The target is a DUF2922 domain-containing protein from Tepidibacter, or possibly one domain of it.

Target sequence: MEKRLDMKFVKSDGKKVTVKVHSLKDDVDDSAIDALMDYIVSKNLFKFSGESIVKKESAEIVTTQTENVHIN

Starting nanobody (VHH), numbered sequentially along the chain: EVQLVESGGGLVQAGGSLRLSCAASGSTAPRFDRRWYRQAPGKQRELVASILILGVTNYVDSVKGRFTISRDNAENTLYLQMNSLKPEDTAVYYCWDKLRPNSPIDYWGQGTQVTVSS

All structures and binding effects here are model predictions, and experiments might show something different.

## Variant 1: F32L

The first replacement shrinks the binder's Phe32, in CDR1, to leucine. The starting design has no reliable binding pose, so no contacts can be assigned to the old residue.

The variant is predicted to bind worse. Its pose is also uncertain, leaving no structural explanation, and the starting design is kept.

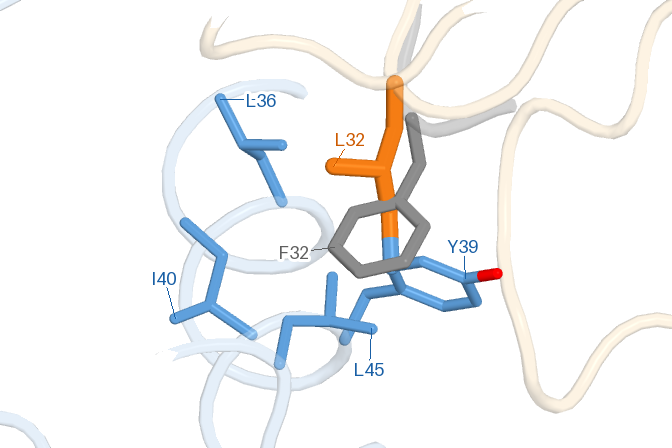
F32L near target Leu36, Tyr39, Ile40 and Leu45, with the old binder laid onto the new pose (old side chain gray, new one orange, target residues blue). Dashes in these pictures mark polar contacts in a single prediction; only those that persist from model to model count as bonds in the text.

## Variant 2: N58Y

In CDR2, tyrosine takes the place of Asn58, whose contacts are likewise unknown.

Predicted binding is improved, and a credible pose emerges. Tyr58 rests against the target's Phe46 and forms a hydrogen bond with the backbone of Lys47, both in a loop. Tyrosine probably suits this spot because it combines a ring for packing with a hydroxyl for hydrogen bonding. N58Y is carried forward.

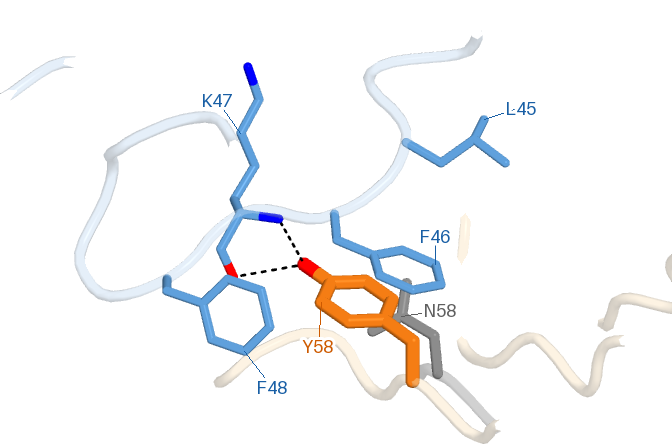
N58Y beside target Leu45, Phe46, Lys47 and Phe48.

## Variant 3: F32I

The binder's Phe32 now lies against Leu36 and Tyr39 on a target helix. This variant exchanges its flat ring for a branched isoleucine.

The replacement is predicted to be strongly deleterious, and the binder can no longer be placed with confidence. At this stage the interface may be too fragile to spare the ring's packing. Phe32 stays.

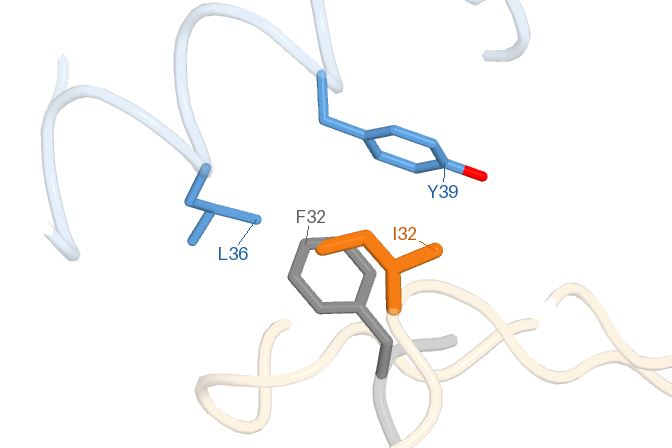
F32I with target Leu36 and Tyr39.

## Variant 4: L54Y

Leu54, in CDR2, touches the target's Val28 in a loop and Leu36 in a helix. It is replaced by tyrosine.

The predicted effect is positive. Tyr54 keeps both partners and also reaches the target's Leu24 and Ala32. The larger ring likely covers more of this nonpolar patch than leucine can. L54Y joins N58Y in the best design so far.

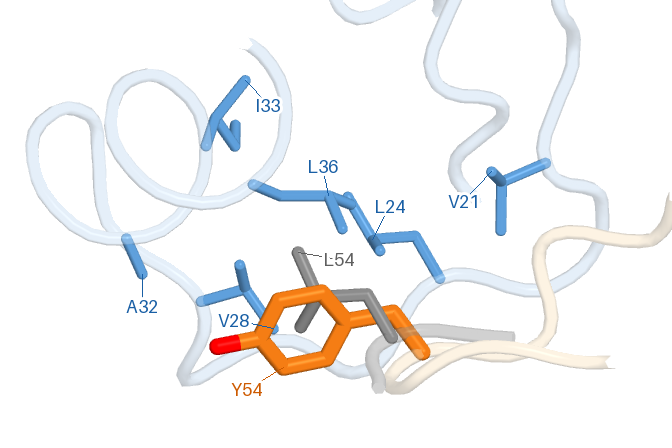
L54Y among target Val21, Leu24, Val28, Ala32, Ile33 and Leu36.

## Variant 5: S50V

Ser50, also in CDR2, only grazes the target's Phe46. Valine puts a small, branched hydrocarbon in place of this polar side chain.

This variant is predicted to bind much better, and S50V is retained. The contacts do not account for the gain: Val50 still just brushes Phe46, and the binder's Tyr54 loses its contact with Leu24. Possibly a nonpolar residue sits more comfortably than a hydroxyl next to the phenyl ring, or valine steadies the binder's own structure.

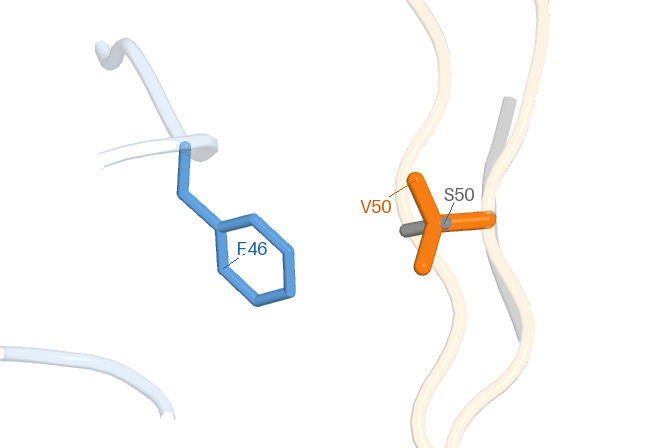
S50V next to target Phe46.

## Variant 6: F32W

In the best design so far, Phe32 leans on the target's Tyr39. Tryptophan offers a larger aromatic surface at this position.

The replacement is predicted to be neutral. Trp32 touches Leu36 as well as Tyr39, so there appears to be room for it, but the added contact brings no clear advantage. Phenylalanine is kept.

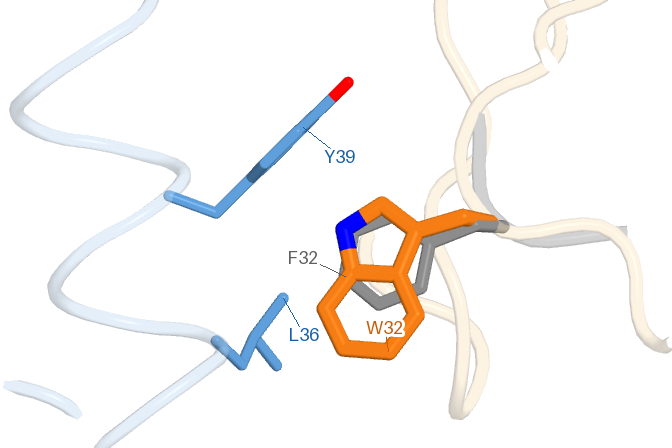
F32W with target Leu36 and Tyr39.

## Variant 7: Y58R

The binder's Tyr58, which packs against target Phe46 and hydrogen-bonds to the Lys47 backbone, becomes a positively charged arginine.

Predicted binding is sharply reduced. Arg58 still meets Phe46, but the hydrogen bond is gone. Although arginine can donate such bonds, its flexible chain probably cannot reproduce the geometry of tyrosine, and its charge may be poorly suited to this largely nonpolar loop. Tyr58 remains.

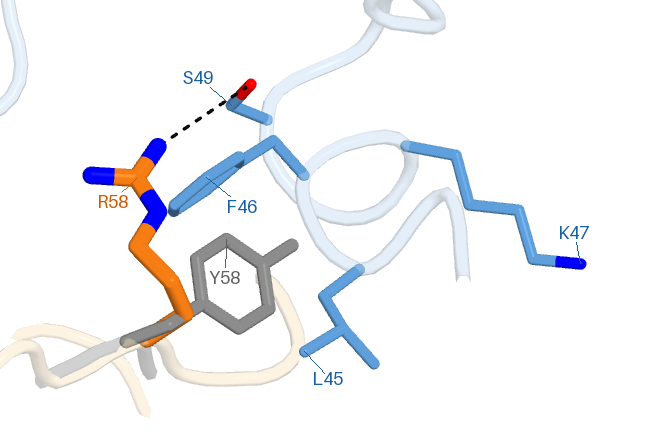
Y58R beside target Leu45, Phe46, Lys47 and Ser49.

## Variant 8: I53E

Ile53, in CDR2, makes only glancing contact with the target's Leu36. Here it is changed to negatively charged glutamate.

The change is predicted to be harmful and is dropped. Glu53 touches Leu36 just as lightly, so the contacts reveal little. A plausible cost is placing a carboxylate, which prefers water, beside a nonpolar surface with no compensating charge.

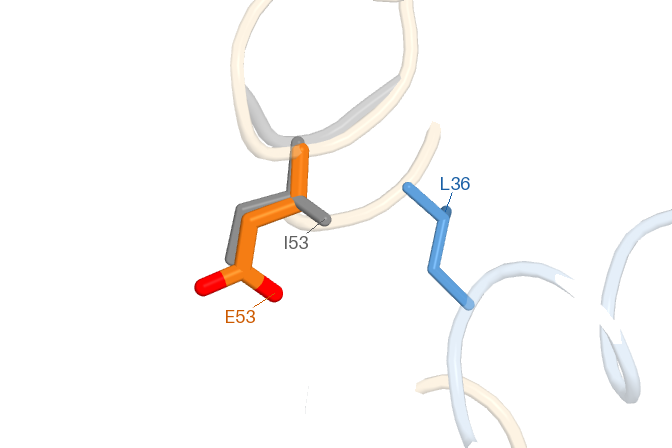
I53E near target Leu36.

## Variant 9: F32I

Isoleucine is tried again in place of Phe32, which contacts the target's Tyr39. The binder now carries Tyr54 and Val50 in addition to Tyr58.

Predicted binding is essentially unchanged, and Phe32 is retained. Ile32 maintains the contact with Tyr39, while the binder's Val56 picks up one with Leu36. The contrast with variant 3 suggests that a better anchored CDR2 makes the ring at position 32 dispensable. The effect of a replacement can depend on the design that receives it.

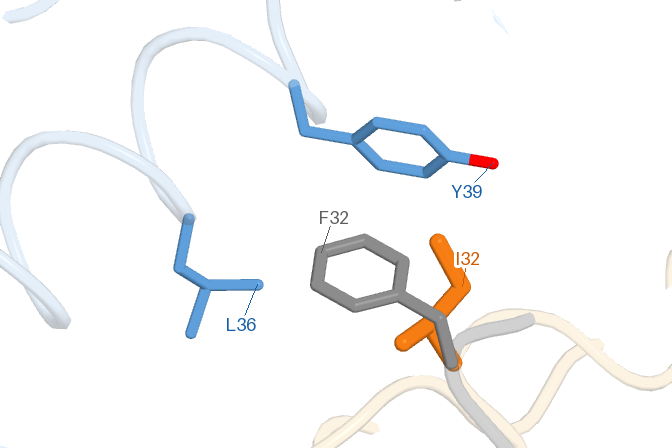
F32I with target Leu36 and Tyr39.

## Variant 10: Y58D

Short, acidic aspartate replaces Tyr58, the residue that engages the target's Phe46 and the backbone of Lys47.

The predicted effect is strongly negative, so tyrosine stays. Asp58 keeps contact with Phe46 but makes no hydrogen bond to Lys47, and the binder's Tyr54 slips away from Ala32. Since both charges fare badly here, the loss of tyrosine's shape and hydrogen bond is a likelier explanation than the sign of the charge.

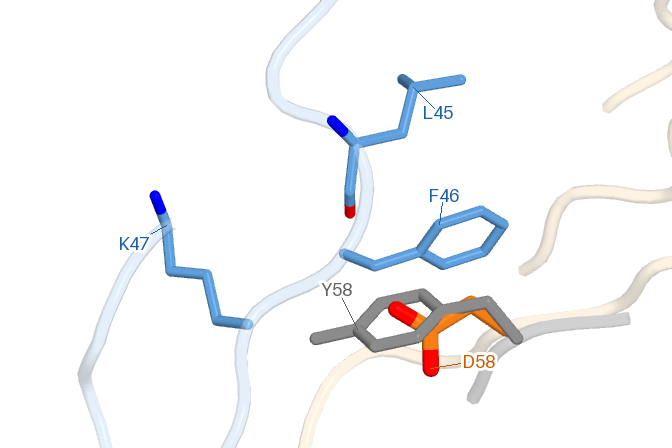
Y58D beside target Leu45, Phe46 and Lys47.

## Variant 11: L52K

Leu52, in CDR2, nestles against Leu36, Tyr39 and Ile40 on one face of the target helix. This variant substitutes lysine.

It is predicted to bind far worse, and no dependable pose remains. Leucine matches this hydrophobic face well, whereas lysine would presumably have to bury its charge there or turn away and leave a gap. Leu52 is kept.

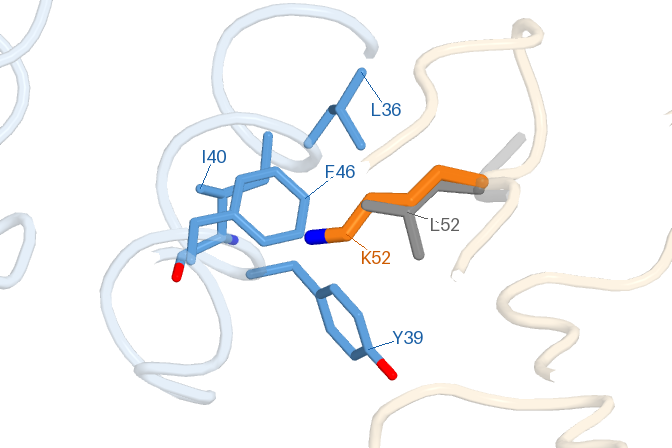
L52K, with the variant laid onto the earlier design's pose, near target Leu36, Tyr39, Ile40 and Phe46.

## Variant 12: V50I

Val50 sits at the margin of contact with the target's Phe46. Isoleucine lengthens it by one carbon while preserving its branching.

The replacement is predicted to be harmless but offers no clear gain, so Val50 stays. Ile50 packs against both Leu45 and Phe46, and the binder's Val56 reaches Met7 in a target strand. Together with variant 5, this suggests that a branched, nonpolar side chain matters more here than the extent of its contact.

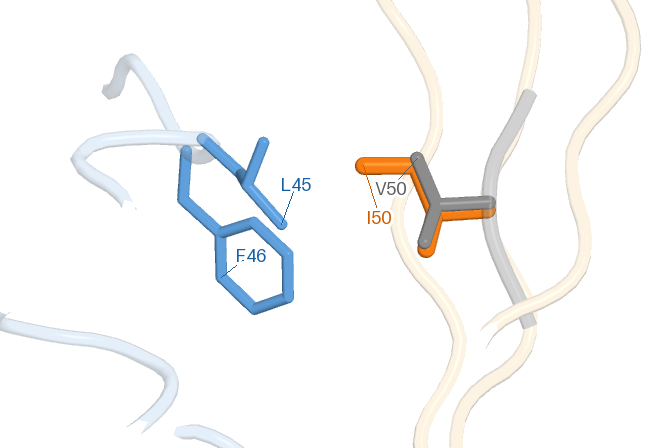
V50I next to target Leu45 and Phe46.

## Variant 13: Y58M

Methionine, flexible and uncharged, is put in place of Tyr58, with its packing against target Phe46 and its hydrogen bond to the Lys47 backbone.

Predicted binding is reduced, though less severely than with arginine or aspartate. Met58 lies against Leu45 and Phe46 but lacks the hydrogen bond. Nonpolar packing seems to supply only part of what tyrosine provides, and Tyr58 is retained.

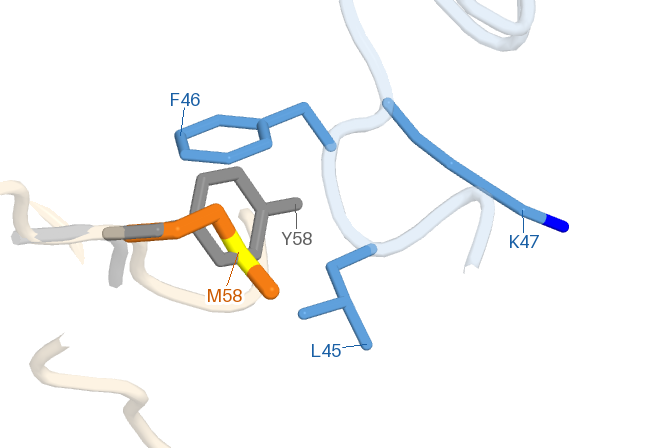
Y58M beside target Leu45, Phe46 and Lys47.

## Variant 14: W96F

Trp96, at the base of CDR3, has no persistent contact with the target. It is reduced to the smaller aromatic phenylalanine.

The replacement is predicted to be beneficial, and W96F enters the best design so far. Phe96 makes no lasting contact either, so the interface does not explain the result. The smaller ring may act indirectly, by letting neighboring binder residues settle differently.

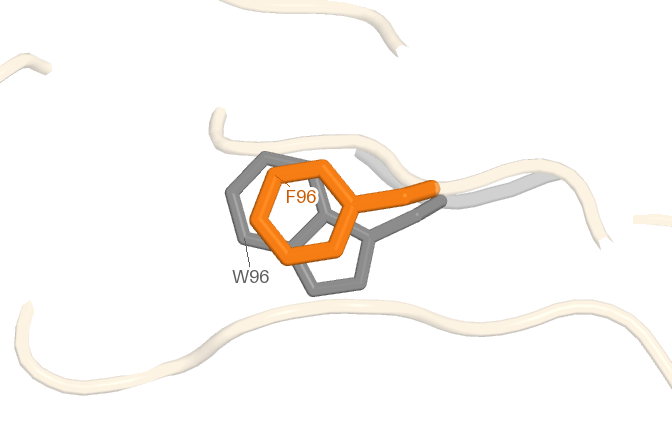
W96F, with no target residue close enough to be drawn.

## Variant 15: F32W

With Phe96 in place, tryptophan is tested once more at Phe32, which still rests on the target's Tyr39.

The predicted effect is again neutral. Trp32 contacts Tyr39 just as phenylalanine does, and the extra ring surface appears to add nothing useful. Phe32 is kept.

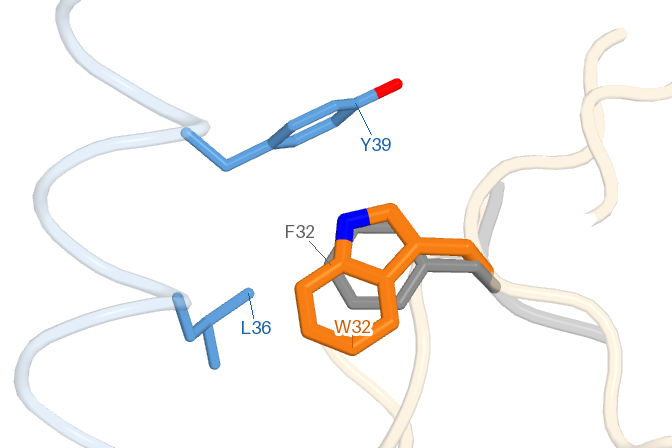
F32W with target Leu36 and Tyr39.

## Variant 16: D33W

Asp33, in CDR1, both hydrogen-bonds to the target's Tyr39 and packs against it. It is replaced by bulky tryptophan.

The change is predicted to be very harmful, leaving the pose uncertain, and it is discarded. Tryptophan cannot accept a hydrogen bond as aspartate does, and it may also be too large for the site. This variant cannot separate the two possibilities.

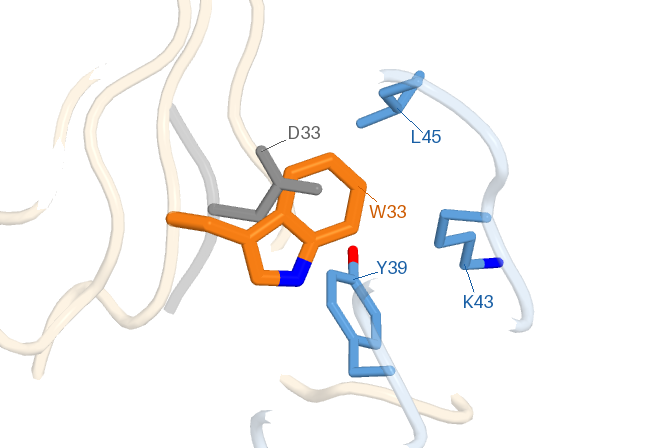
D33W, with the variant laid onto the earlier design's pose, near target Tyr39, Lys43 and Leu45.

## The resulting design

The best design overall is variant 14, carrying S50V+L54Y+N58Y+W96F. It is predicted to bind far better than the starting nanobody, and its interface is modelled with confidence.

Final sequence: EVQLVESGGGLVQAGGSLRLSCAASGSTAPRFDRRWYRQAPGKQRELVAVILIYGVTYYVDSVKGRFTISRDNAENTLYLQMNSLKPEDTAVYYCFDKLRPNSPIDYWGQGTQVTVSS

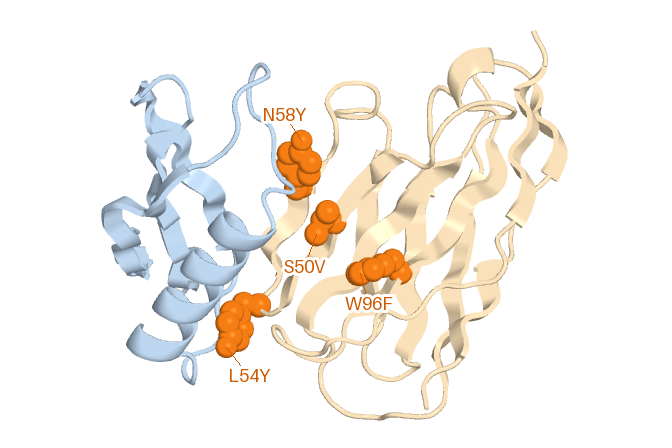
The whole final complex, with the target in pale blue, the binder in pale orange and the side chains that differ from the start as orange spheres.

## What this target wants from a binder

The predictions favor a largely hydrophobic CDR2 spanning the target's helix and neighboring loops. Leu52 fits against Leu36, Tyr39 and Ile40, while a large ring, Tyr54, covers Val28, Ala32 and Leu36. Tyrosine is preferred at binder position 58, where it finally packs against Phe46, Lys47 and Phe48 and hydrogen-bonds to the Lys47 backbone. Position 50, beside Phe46, favors valine or isoleucine over serine.

From CDR1, the predictions favor keeping the small hydrogen-bonding Asp33 against the target's Tyr39. Position 32 accepts phenylalanine, tryptophan or isoleucine once CDR2 is well anchored, although smaller aliphatic residues fare worse before that. Away from the target, Phe96 is preferred to tryptophan.

Other binder contacts remain untested: Arg35 with Leu45, Val56 with Val21 and Phe46, and Lys98 and Pro101 with Tyr39. Lys98 also lies near the like charge of the target's Lys43.

The replacements to avoid, on these predictions, are lysine at binder position 52, glutamate at 53, tryptophan at 33, and those at 58 that give up tyrosine's ring and hydrogen bond, especially charged ones.